# Varying a nanobody against a response regulatory domain

A phenylalanine on a loop of the target, a response regulatory domain-containing protein, marked the site studied here. In the starting model, side chains from a nanobody's framework and all three of its binding loops (CDRs) gathered around this ring.

Target sequence: MPNKSLRILIADSDNDQALKIERALNQAGYFRVAPLRGNDALKGLRDAKAGVFDLLLISQKMAGGAGVDPAHYHRENAQFCHIRIYQDADALIAHLVAIMKNIDPPERI

Starting nanobody: QLQLVESGGGLVQAGGSMRLSCAASRNVKIEIWGWHRQAPGKQRELVAKIFDRRTFYADSVKGRFTISRDNTKNTVYLQMNSLKVEDTAVYYCAADQFTTQDTYWGQGTQVTVSS

All structures were computed, and every statement about binding was inferred from them, with nothing measured. Residues are numbered sequentially along each chain, without an antibody numbering scheme.

That ring, target Phe31, lay between two charged contacts. Target Glu22 paired with the nanobody's Lys49 and Arg54, and target Arg32 with its Asp96. Each step below mutated the parent, meaning the best design up to that point, and was compared with it.

## 1. R54Q

With R54Q in CDR2, predicted affinity was higher. Arg54 had formed a salt bridge with target Glu22 and rested against Leu19 and Pro35. Gln54 instead lay against target Arg37 and hydrogen-bonded to its backbone. A neutral amide plausibly suited that positive neighbor, but the whole nanobody also shifted, so the gain cannot be assigned to one bond. R54Q was carried forward.

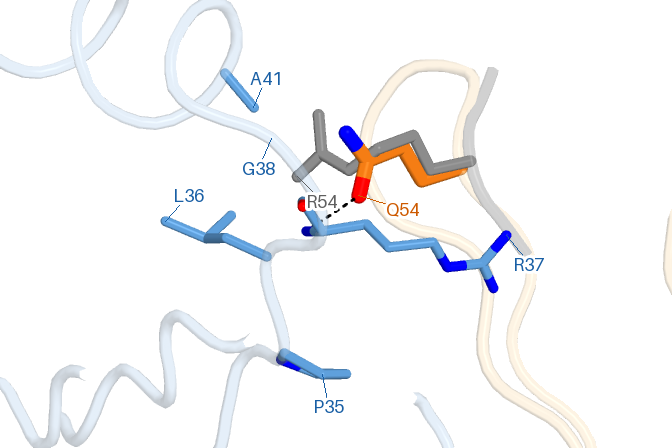
R54Q near target Pro35, Leu36 and Arg37, with the old binder laid onto the new pose (old side chain gray, new one orange, target residues blue). Only one of the repeated predictions is pictured each time, with dashes for its possible hydrogen bonds; some don't hold up in repeat predictions, and the text doesn't count them.

## 2. F56Y

The CDR2 mutation F56Y was predicted to be deleterious. Both rings contacted target Asn15, Pro35 and Arg37, and tyrosine added a hydrogen bond to the Pro35 backbone. A hydroxyl must shed water to enter an interface, and the new bond may not have repaid that cost. The binder's Thr99 and Thr103 also lost packing. Phe56 stayed.

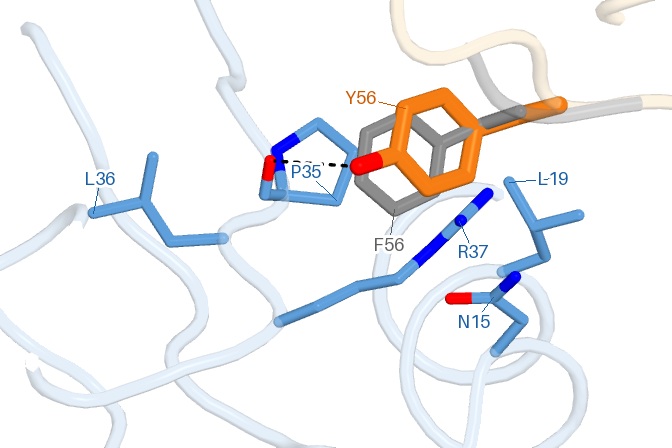
F56Y beside target Asn15, Pro35 and Arg37.

## 3. F98E

F98E, in CDR3, made predicted affinity far lower. Phe98 had nestled among target Ile8, Leu9, Ala34 and Phe53, alongside Arg7 and Arg32. The glutamate variant could not be placed reliably on the target. A charged group probably fitted this largely nonpolar patch poorly, despite the nearby arginines, and the parent was retained.

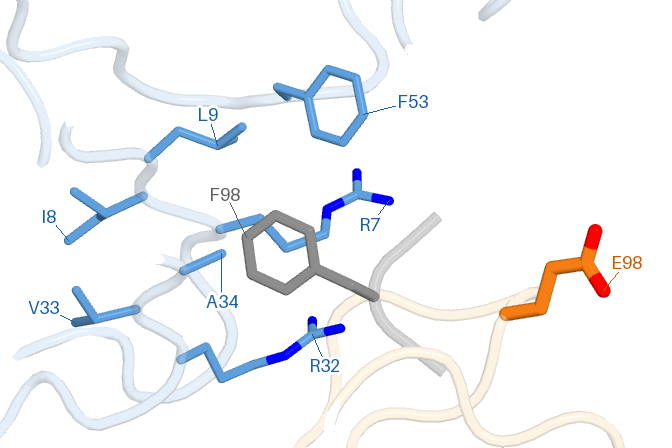
F98E laid onto the parent's pose, among target Arg7, Leu9, Arg32, Ala34 and Phe53.

## 4. F51R

The variant carrying F51R in CDR2 was superior by the score. Phe51 had touched target Ala34 and Leu36. Arg51 lay along Ala34 and Pro35 and formed a salt bridge with Glu22 on the target's helix. Arginine seems to have served two purposes, packing with its hydrocarbon stem and pairing with its charged tip.

The nanobody shifted again, returning its Ile32 to target Phe31 and its Phe56 to target Asn26 and Gln27, as at the start. The parent now carried R54Q and F51R.

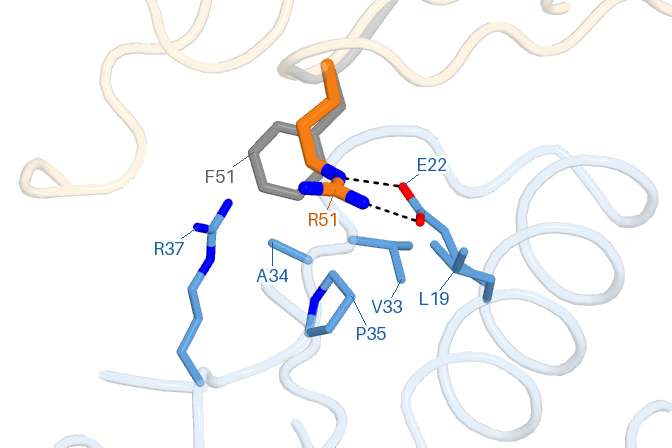
F51R near target Glu22, Ala34 and Pro35, with the old binder laid onto the new pose.

## 5. T103D

T103D in CDR3 was predicted to be neutral. Thr103 had leaned on target Phe31 and hydrogen-bonded to Arg32. Asp103 bonded to target Ser5 and rested against Arg32 without a salt bridge, while binder Trp105 picked up contact with Phe31. These exchanges apparently balanced, and Thr103 was kept.

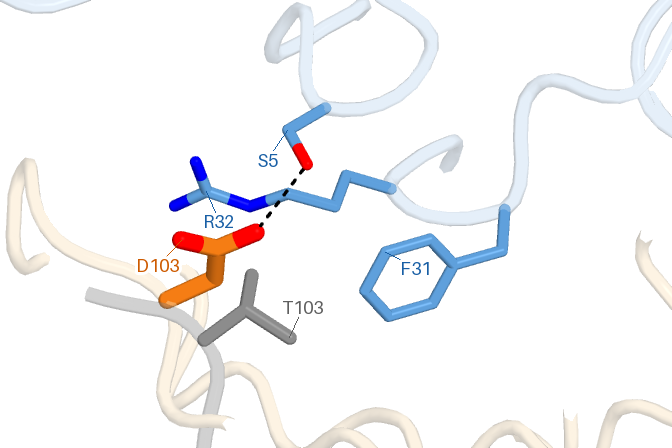
T103D with target Ser5, Phe31 and Arg32.

## 6. K49Q

Predicted affinity was much lower after K49Q in CDR2. Lys49 had tied together several parts of the target, pairing with Glu22, contacting Asn26 and Phe31, and hydrogen-bonding to the backbones of Phe31 and Val33. Gln49 preserved only the interactions with Phe31. Shorter and uncharged, it presumably could not replace an ammonium group that engaged an acid and the backbone at once. The mutation was dropped.

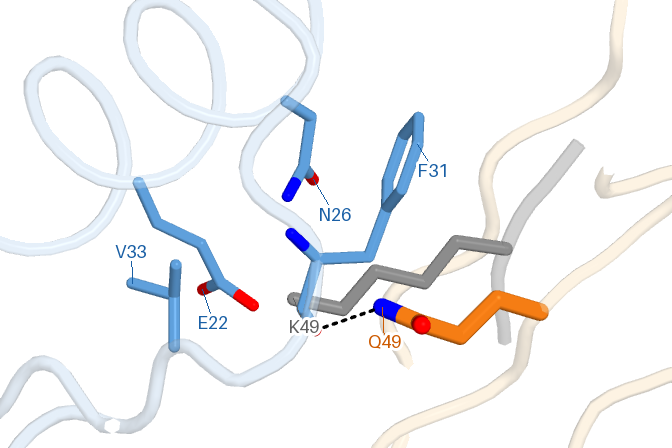
K49Q among target Glu22, Asn26, Phe31 and Val33.

## 7. D96Y

The CDR3 mutation D96Y was predicted to be strongly deleterious. Asp96 had lain against target Arg32 in a salt bridge. With tyrosine, the nanobody adopted a different pose, in which the new ring met target Cys81 and His82. Loss of the charge pair, added bulk or both may have disfavored the earlier arrangement. Asp96 remained.

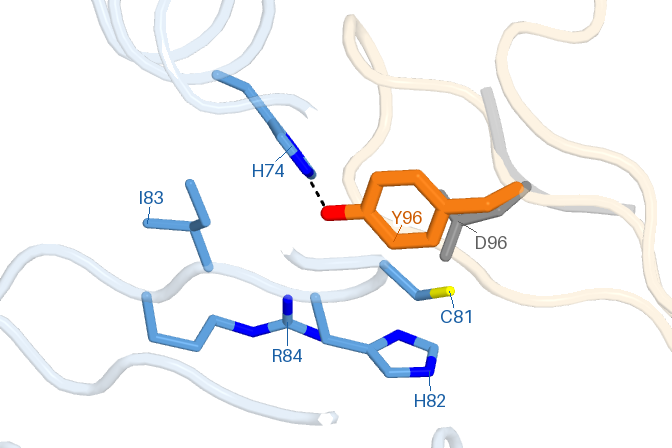
D96Y near target Cys81 and His82, with the old binder laid onto the new pose.

## 8. F56I and F98Y

Together, F56I and F98Y gave a design far inferior by the score. Binder position 56 moved from target Asn26 and Gln27 to Glu22, Arg23 and Asn26, and binder Asp59 lost its hydrogen bond to Gln27. Tyr98 kept the backbone bond to target Arg7 and contact with Leu9 and Ala34, but no longer packed against Arg7 or Arg32. Either mutation could have been responsible, and neither was kept.

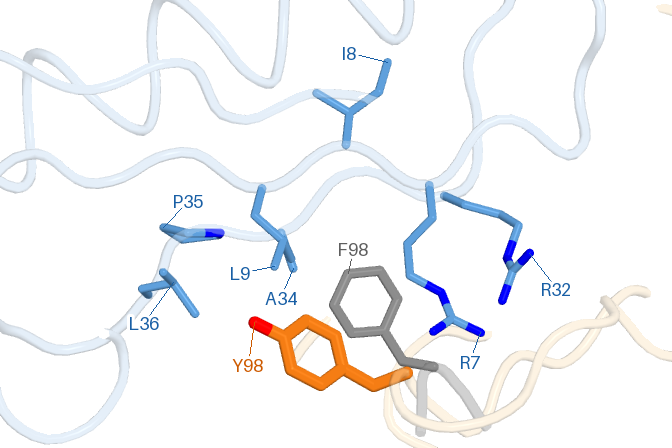
F98Y beside target Arg7, Leu9, Arg32 and Ala34.

## 9. D52S and Q101D

Combining D52S in CDR2 with Q101D in CDR3 left predicted affinity about the same. Ser52 gave up the aspartate's salt bridge with target Arg37 and found no lasting partner. Asp101 gained a bridge with target Arg7 while keeping the backbone bond to Arg32. One charge pair may have offset the other, or both may have mattered little. The parent was unchanged.

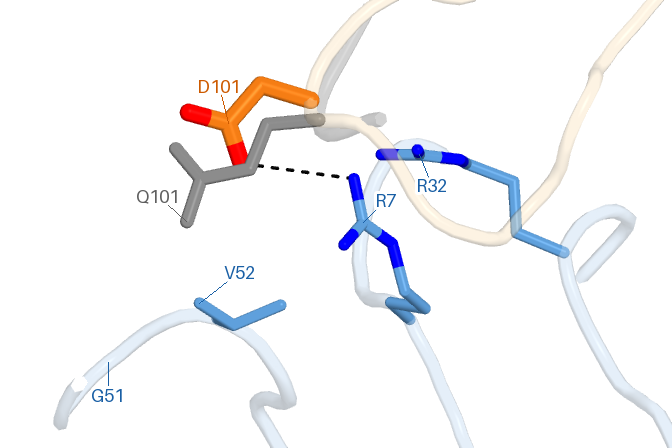
Q101D near target Arg7 and Arg32.

## 10. F98V and T103V

The CDR3 pair F98V and T103V was predicted to be neutral. Val98 held on to target Arg7 and Arg32 but lost the ring's contacts with Leu9 and Ala34. Val103, lacking threonine's hydroxyl, only grazed target Arg32 and left Phe31. New backbone hydrogen bonds, from binder Arg44 to target Lys4 and binder Thr55 to target Arg23, may have compensated. The pair was not adopted, but it suggested that position 98 did not require an aromatic ring.

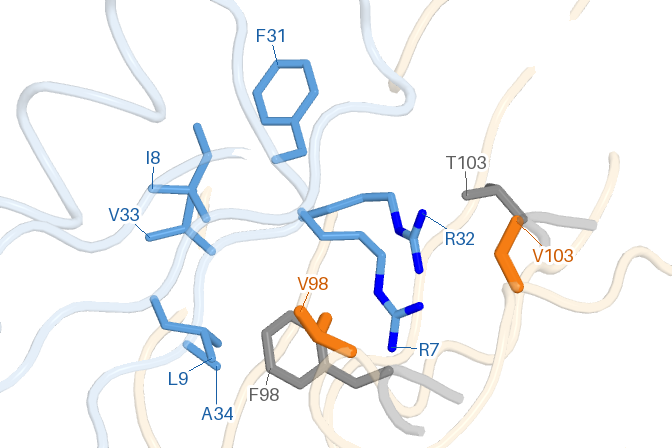
F98V and T103V with target Arg7, Leu9, Phe31, Arg32 and Ala34.

## 11. T99D

By the score, T99D in CDR3 was level with the parent. Threonine and aspartate alike made only glancing contact with target Arg7. An opposite charge nearby apparently offered little without a close pairing, and Thr99 stayed.

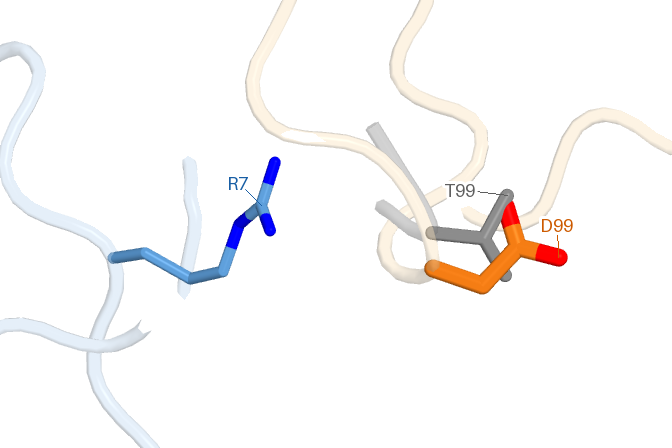
T99D next to target Arg7.

## 12. F56Q

F56Q led to lower predicted affinity. Phe56 had covered Asn26 and Gln27 on the target's helix, whereas Gln56 contacted Arg23 and Asn26 and hydrogen-bonded to Arg23. As in step 2, an added hydrogen bond did not help. A flat, nonpolar ring may have covered this surface better than a flexible amide, and the parent kept it.

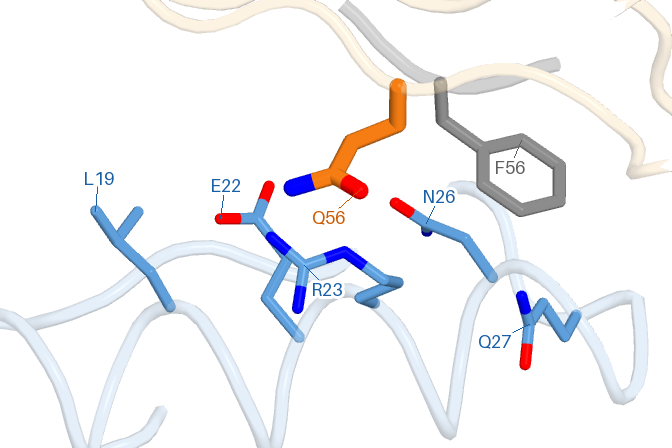
F56Q alongside target Arg23, Asn26 and Gln27.

## 13. R51S and F98L

R51S with F98L was predicted to be highly deleterious. Ser51 reduced the salt bridge with target Glu22 to a hydrogen bond and lost the packing against Ala34 and Pro35. Leu98 merely brushed the patch around target Leu9 and lacked the backbone bond to Arg7. With both CDR2 and CDR3 losing contacts, the cost could not be divided between the mutations. Both were discarded.

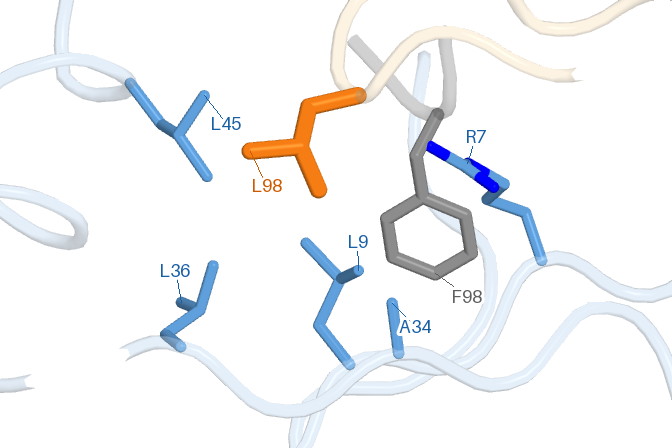
F98L near target Arg7, Leu9, Ala34 and Leu36, with the old binder laid onto the new pose.

## 14. F98E

F98E, this time in a parent containing Arg51, was far inferior by the score. Phe98 had contacted target Arg7, Leu9, Arg32 and Ala34, while the variant again had no dependable binding geometry. The same result in two backgrounds strengthened the inference that this patch disfavored an acid. The parent stood.

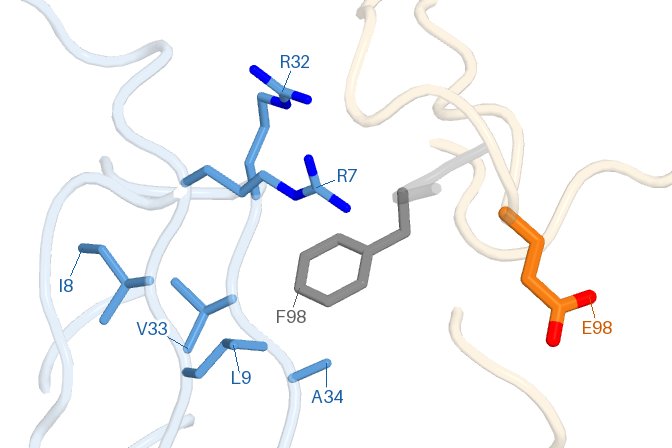
F98E laid onto the parent's pose, beside target Arg7, Leu9, Arg32 and Ala34.

## 15. R51G

After R51G, predicted affinity was far lower. Glycine made no persistent contact, forfeiting the arginine's bridge to target Glu22 and its packing against Ala34 and Pro35. Binder Arg53 also came close to target Arg37, a potentially repulsive pairing. This single mutation supported the value of the Arg51 side chain, although glycine's flexibility may have contributed. Arg51 was retained.

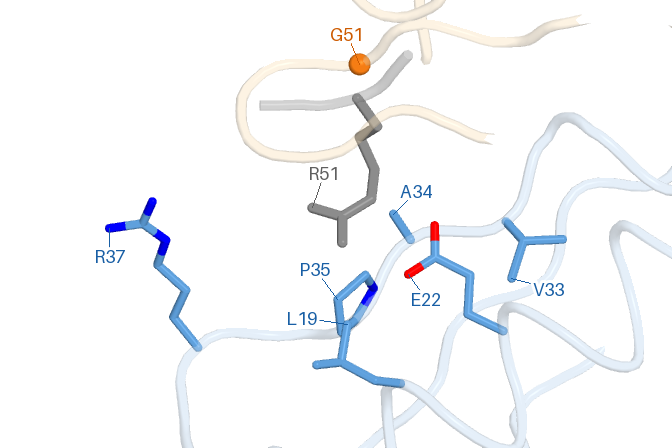
R51G with target Glu22, Ala34, Pro35 and Arg37.

## 16. F98I and T100E

F98I and T100E, both in CDR3, were jointly predicted to be beneficial. Ile98 preserved the backbone bond to target Arg7 and the packing against Arg7, Leu9 and Arg32, exchanging Ala34 for Val33. Where Thr100 had hardly reached target Arg7, Glu100 made backbone hydrogen bonds to Arg7 and Arg32. Its charge may have suited those arginines, though no salt bridge appeared. Neither mutation was tested alone, so the credit belongs to the pair, and both were carried forward.

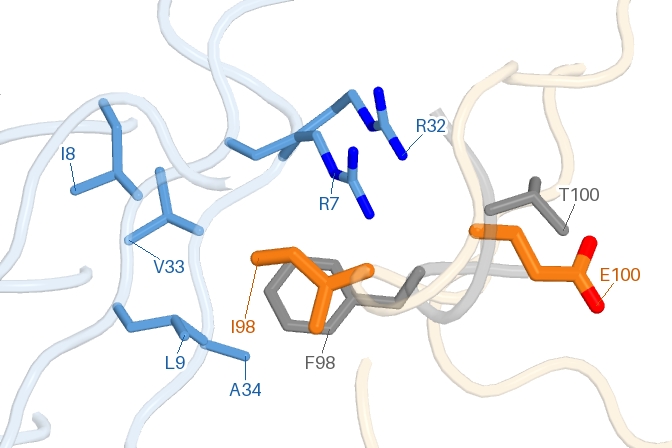
F98I and T100E among target Arg7, Leu9, Arg32 and Val33.

## The resulting design and the target's preferences

The best design overall combined F51R, R54Q, F98I and T100E. Its predicted affinity was far higher than that of the starting nanobody, and its interface was modelled with confidence.

Final nanobody: QLQLVESGGGLVQAGGSMRLSCAASRNVKIEIWGWHRQAPGKQRELVAKIRDRQTFYADSVKGRFTISRDNTKNTVYLQMNSLKVEDTAVYYCAADQITEQDTYWGQGTQVTVSS

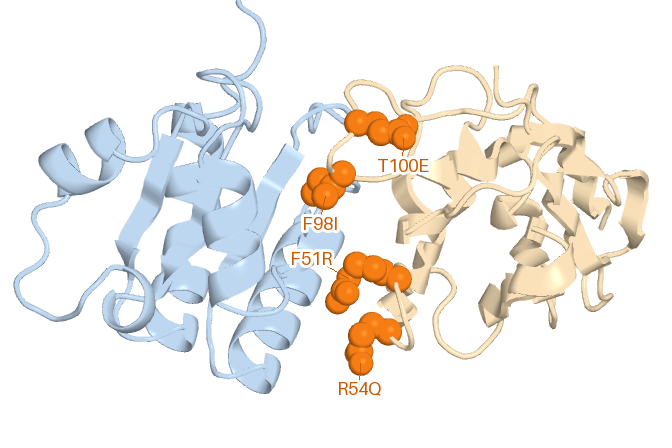
The whole final complex, with the target pale blue, the binder pale orange and the side chains that differ from the start as orange spheres.

The predictions favored long, positive side chains at binder positions 49 and 51, both paired with target Glu22, and an aspartate at 96 paired with target Arg32. At binder position 98 they favored a nonpolar side chain on the strand surface around target Leu9: phenylalanine served, as did isoleucine and valine with their accompanying mutations. Phenylalanine was preferred at binder position 56, and glutamine over arginine at 54. Glutamate at 100 was favored in company with Ile98. Target Phe31 remained enclosed by binder Ile32, His36, Leu46, Lys49, Ala94 and Thr103, most of which were never varied.

Binder positions 52, 99, 101 and 103 tolerated the mutations tried, without predicted gain. The predictions argued against an acid at 98, against replacing the charged residues at 49, 51 or 96, and against making position 56 more polar for the sake of a hydrogen bond.